Interviewer: The starting design is a 70-residue minibinder against the chemotaxis protein CheW from Marinomonas.

The target is: MSELAPVKENGNALVESKKGEQLQYLTFKLIDETYGINVMQIKEVLRYSEIAPVPGAPAFVLGIVNLRGNVVTVVDTRVRFSLPECTISDDTRIIIIEHDGEQVGLLVDAVQEVFYLYQNEIEQSPSVGNDAALMFIQGVYQKEEELVILLELDKMFERADETLAIEEMS

The starting design is: RYYYEQLSLEEKQRFREAYLRFYLRGNYETFDFSDPELVDRAYEQARPWVEAGDIDAVEEFFRRYFEENQ

How does it sit?

Designer: Its first helix lies across target V39 and M40 and the neighbouring strands, including V114 and Y116. The following loop, around binder Y28 to S34, runs along a charged surface formed by target K43, E44, R47, R68 and R93. Every structure and outcome here is a model's prediction, plausible but never checked by measurement.

Interviewer: The first candidate is Q13D, in the binder's helix. Q13 rests against target Q24 and M40. What happens?

Designer: It ranks far worse than the start, and no reliable bound arrangement emerges. Aspartate is shorter and charged, so it may lose reach while placing a carboxylate beside a nonpolar methionine.

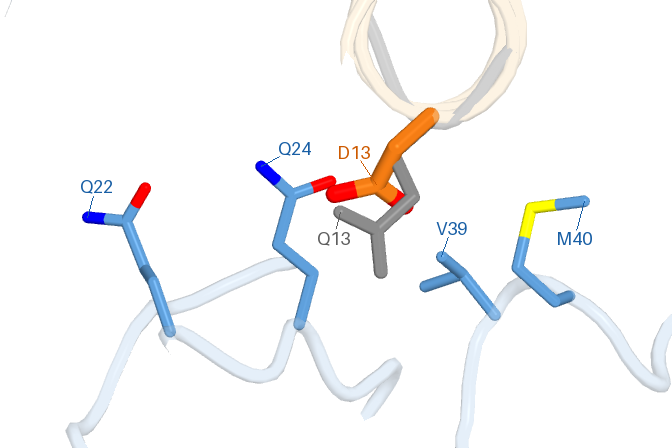
Q13D, overlaid on the earlier design's pose, with the old side chain gray, the new one orange, and target Q22, Q24, V39 and M40 blue. Only one of the repeated predictions is pictured each time, with dashes for its possible hydrogen bonds; a bond that most other predictions lack is treated as absent in the text.

Interviewer: Further along the helix, Y23 touches target V45 and hydrogen-bonds to its backbone and to target R93. What about Y23F?

Designer: Computed binding goes down sharply, and the binder's placement becomes uncertain. Phenylalanine keeps the ring and removes only the hydroxyl, which suggests that this group's hydrogen bonding matters.

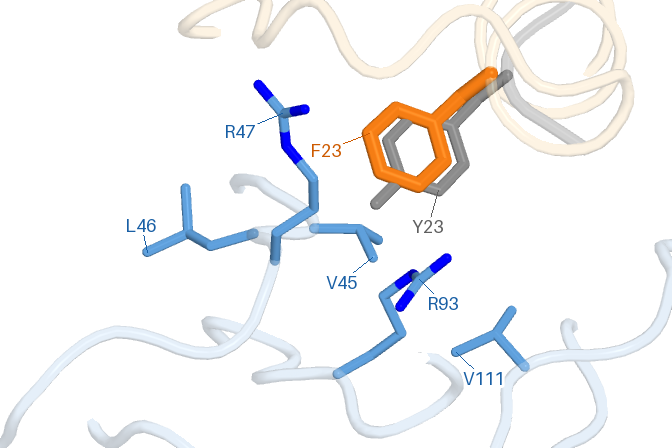
Y23F with target V45, L46, R47, R93 and V111.

Interviewer: In the binder's loop, T30 lies against target E44 and L46. How does T30S fare?

Designer: It ranks better and becomes the working design. Serine gives up the L46 contact but stays against E44 and now hydrogen-bonds to it. Losing the methyl group may let the hydroxyl turn toward the carboxylate. Elsewhere, binder R16 gains contact with target V39, while binder E17 leaves target V114.

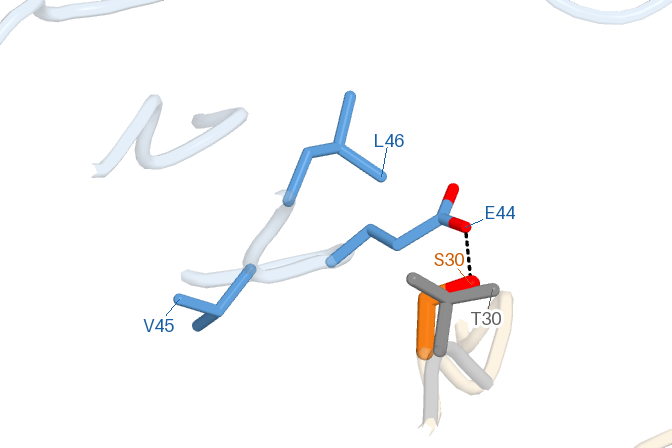
T30S beside target E44, V45 and L46.

Interviewer: On that background come two helix mutations, L20A and L24I. Binder L20 touches target V39 and V114, and binder L24 touches target L26, V111, Q112 and E113. What is their effect?

Designer: The predicted effect is strongly negative, with no dependable pose. Alanine removes much of a hydrophobic contact, and isoleucine branches closer to the backbone than leucine. Either could spoil the fit, and this candidate cannot separate them.

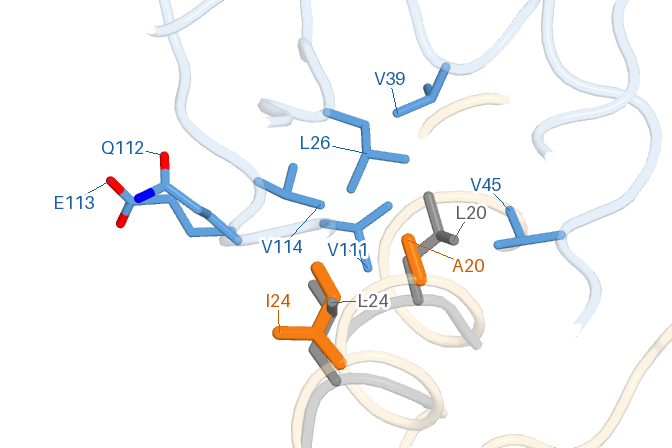
L20A and L24I with target L26, V39, V45 and V111 through V114.

Interviewer: Binder S34, in the loop, touches target K43 and hydrogen-bonds to target Q103. And S34N?

Designer: It scores far below the working design. Asparagine keeps the K43 contact but hydrogen-bonds to target E98 instead of Q103. Binder D32 loses its packing against target R68 and forms a salt bridge with K43, while binder F33 stops packing against K43. The larger side chain may unsettle the loop, outweighing the new bonds.

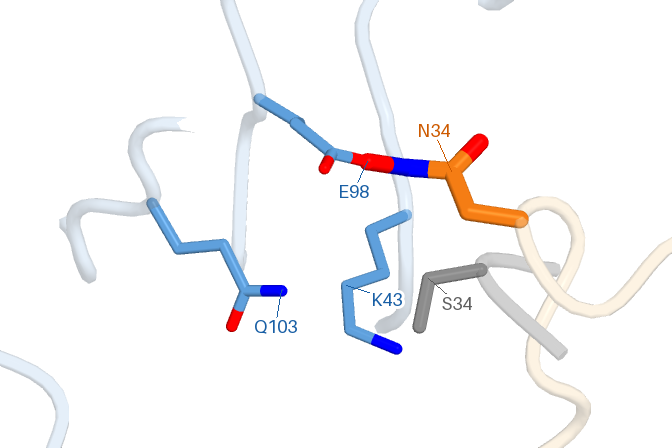
S34N near target K43, E98 and Q103.

Interviewer: What about E17L with D32N? Binder E17, on the helix, hydrogen-bonds to target Q24 and Y116. Binder D32 makes a salt bridge with target R68 but sits near the negative target E44.

Designer: Predicted affinity is much lower, and the complex has no trustworthy geometry. Leucine cannot make glutamate's hydrogen bonds, and asparagine cannot make a salt bridge. From this pair alone, either loss could be responsible.

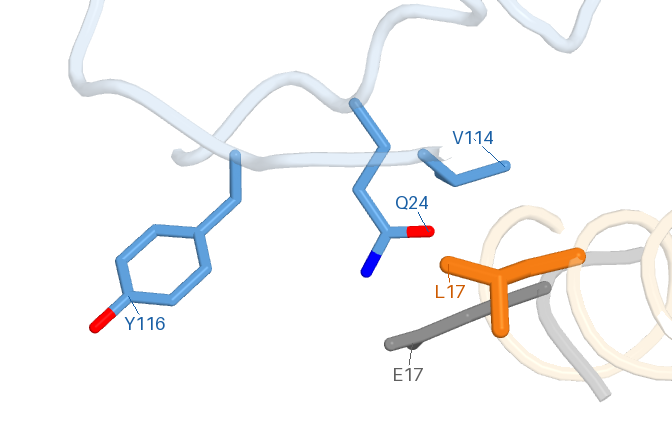
E17L with target Q24, V114 and Y116.

Interviewer: Y23F appears again, now alongside S30. The tyrosine still bonds to target R93 and the backbone of target V45. How does it rank here?

Designer: Far worse, again without a settled pose. The serine in the loop evidently does not compensate for the missing tyrosine hydroxyl.

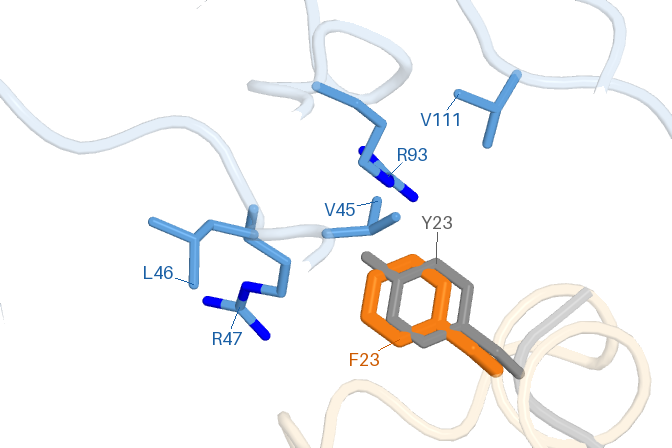
Y23F among target V45, L46, R47, R93 and V111.

Interviewer: E17H changes just the binder glutamate that bonds to target Q24 and Y116. What follows?

Designer: Computed binding goes down a long way. Histidine keeps the bond to Q24 and touches target V114 and F115, but loses Y116. Binder Y23 also loses its bond to the backbone of target V45. The ring's new contacts seem a poor exchange for glutamate's reach to Y116.

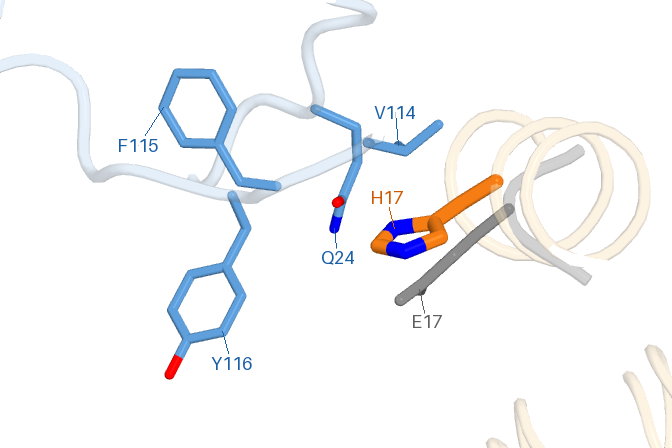
E17H beside target Q24, V114, F115 and Y116.

Interviewer: Binder R16, on the helix, lies across target V39 and M40 and hydrogen-bonds to the backbone of target I42, close to the positive target K43. What does R16S do?

Designer: It has a large negative predicted effect, leaving the binding position unresolved. Serine removes the possible repulsion, but is probably too short to cover the hydrophobic patch or reach that backbone.

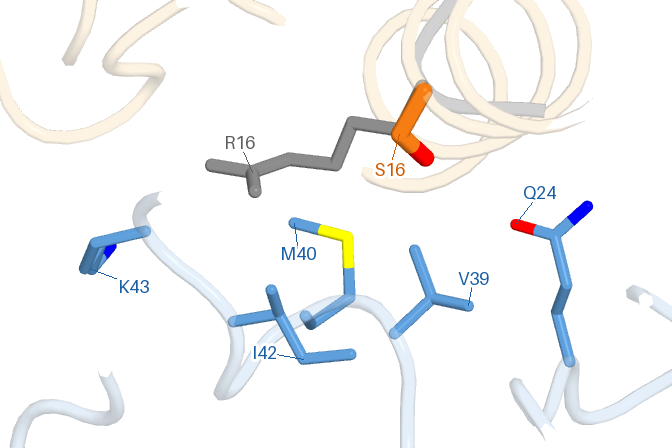
R16S, overlaid on the earlier design's pose, with target Q24, V39, M40, I42 and K43.

Interviewer: Suppose that arginine changes through R16K, together with L24R, which replaces the binder leucine against target L26 and V111 through E113?

Designer: That candidate ranks far worse and cannot be placed with confidence. Lysine preserves a long, positive side chain, whereas L24R brings charge to a partly hydrophobic contact. The latter looks more disruptive, though the pair does not establish that.

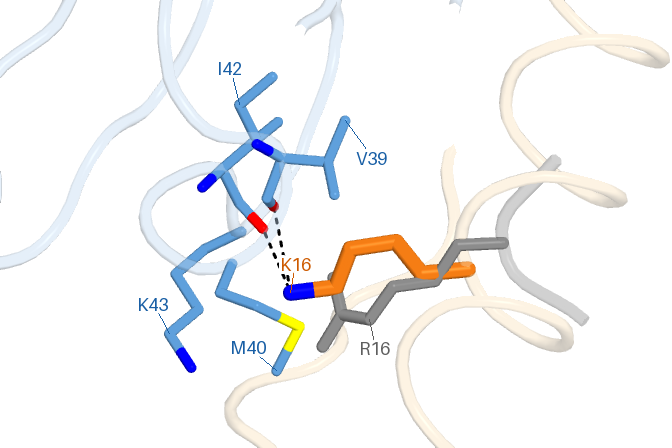
R16K with target V39, M40, I42 and K43.

Interviewer: Near the beginning of the binder's helix, L9 touches target M40. How does L9I compare?

Designer: It scores below the working design. Isoleucine makes no lasting target contact, perhaps because its branching keeps it from M40. Binder E17 also trades target Y116 for V114, and binder Y23 loses its backbone partner at target V45, suggesting a shift along the helix.

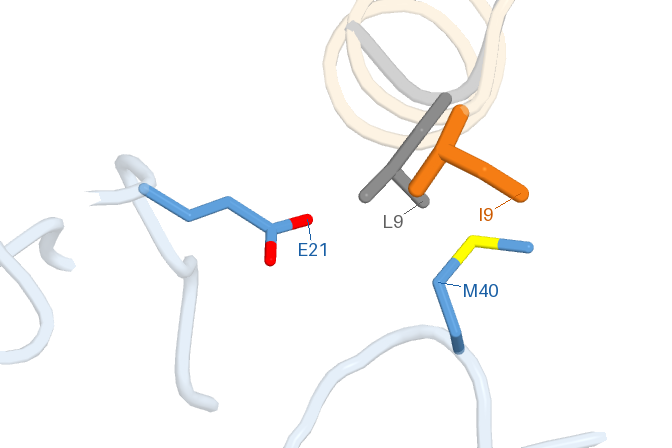
L9I near target E21 and M40.

Interviewer: Take E17K with F33I. Binder E17 bonds to target Q24 and Y116, while binder F33 rests on target K43 and shares a backbone-to-backbone hydrogen bond with it. What is predicted?

Designer: Predicted affinity is far lower, with no convincing bound structure. Lysine reverses the charge and cannot accept hydrogen bonds as glutamate does. Isoleucine could distort the loop's backbone pairing. Their separate contributions are unknown.

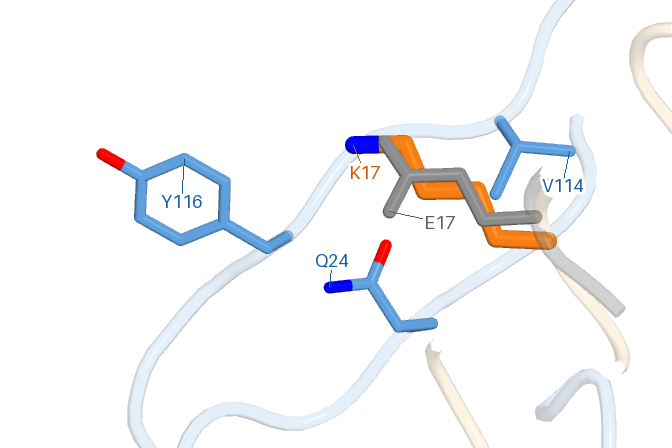
E17K beside target Q24, V114 and Y116.

Interviewer: What about D32N alone? The binder's aspartate pairs with target R68 and neighbours target E44.

Designer: Computed binding goes up, so D32N joins T30S in the working design. Asparagine still rests against R68 without the salt bridge, and relief from repulsion by E44 plausibly outweighs that loss. Binder R16 gains a bond to the backbone of target V39, and binder S34 gains one to target E98, although binder E17 loses target Q24. This also points to E17L as the likelier problem in the earlier pair.

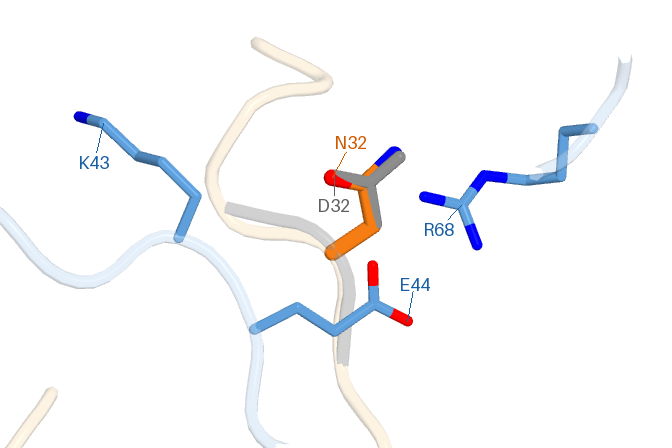
D32N with target K43, E44 and R68.

Interviewer: Binder R16 now bonds to the backbones of target V39 and I42 and covers V39 and M40. How does R16K do by itself?

Designer: It ranks about the same, and the working design keeps arginine. Lysine preserves those backbone bonds and the V39 contact, though not the M40 contact. Given the serine result, a long hydrogen-bond donor seems to be what matters. L24R now looks more likely to explain that earlier pair, although the background differs.

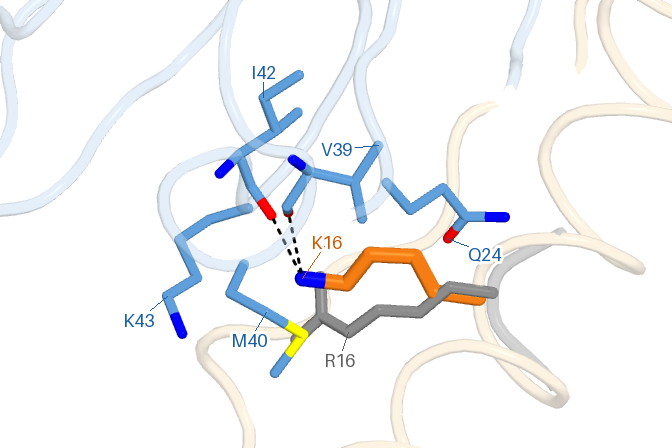
R16K among target Q24, V39, M40, I42 and K43.

Interviewer: Binder F31, in the loop, only grazes target K43 and E44. What happens with F31L?

Designer: The predicted effect is strongly negative, and the docking becomes uncertain. Its target contacts do not explain this. The aromatic ring might support the loop from within the binder.

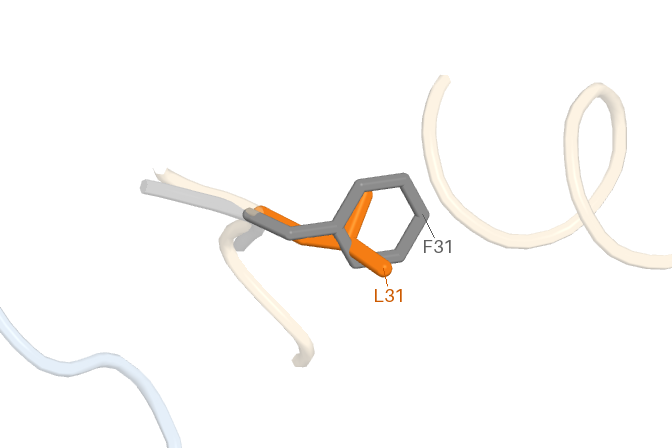
F31L, with no target residue close enough to be drawn.

Interviewer: Consider L7A with Y28D, both in binder loops. L7 has no persistent target contact, and Y28 lies against target R47 and R93. Where does this candidate land?

Designer: It scores above the working design, and both mutations are carried forward. Aspartate stays against R47 and forms salt bridges with both arginines, while A7 remains without a stable contact. Binder Q13 no longer touches target M40, nor binder S34 target K43. Charge complementarity at D28 is the likely explanation, but neither mutation appears alone, so L7A may contribute.

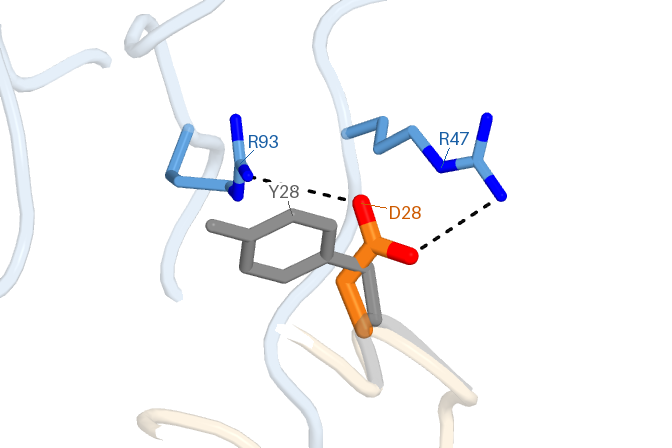
Y28D beside target R47 and R93.

Interviewer: Back on the helix, binder K12 lies against target M40. What does K12R give?

Designer: Predicted affinity is lower, so lysine stays. Arginine only brushes M40, and binder R16 loses its bond to the backbone of target V39. Contacts return elsewhere, including binder Q13 with M40, but apparently do not compensate. Lysine's slimmer chain may fit the methionine better.

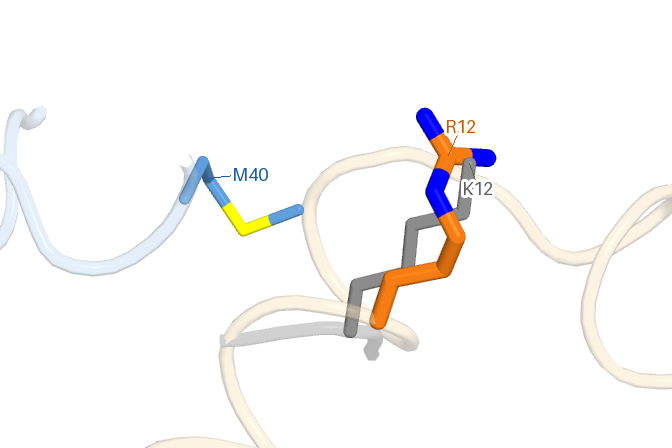
K12R next to target M40.

Interviewer: Which design is best overall?

Designer: The one carrying L7A, Y28D, T30S and D32N. It ranks far better than the start, and its interface is predicted with confidence.

Its sequence is: RYYYEQASLEEKQRFREAYLRFYLRGNDESFNFSDPELVDRAYEQARPWVEAGDIDAVEEFFRRYFEENQ

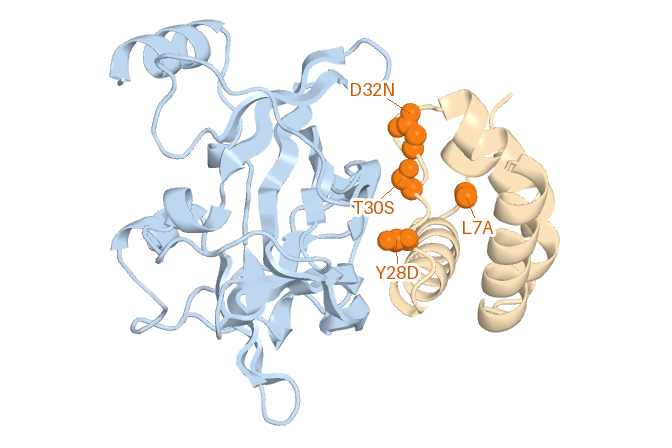
The whole final complex, with the target pale blue, the binder pale orange and the side chains that differ from the start as orange spheres.

Interviewer: So what does this target want from a binder?

Designer: The predictions favor a helix that combines hydrophobic packing with well-placed hydrogen bonds. Binder L9 and K12 cover target M40, binder L20 meets target V39 and V114, and binder L24 lies along target V111 through E113. Position 16 suits a long donor, arginine or lysine, that reaches the target backbone at V39 and I42. Glutamine is favored at 13 against target Q24, glutamate at 17 for target Y116, and tyrosine at 23 for target R93.

In the binder's loop, they favor matching the local charge: serine at 30 and neutral asparagine at 32 near target E44, and probably aspartate at 28 facing target R47 and R93. Binder F33 pairs with the backbone of target K43, and the small S34 bonds to target E98 and Q103.

They argue against shortening binder positions 13 or 16, replacing E17, removing the hydroxyl at 23, enlarging 34, or exchanging the ring at 31 for leucine. Changes to L20, L24 and F33 also look risky, though that evidence comes only from paired mutations. Beside target M40, even the conservative L9I and K12R lower predicted affinity, so shape appears to matter as much as chemical class.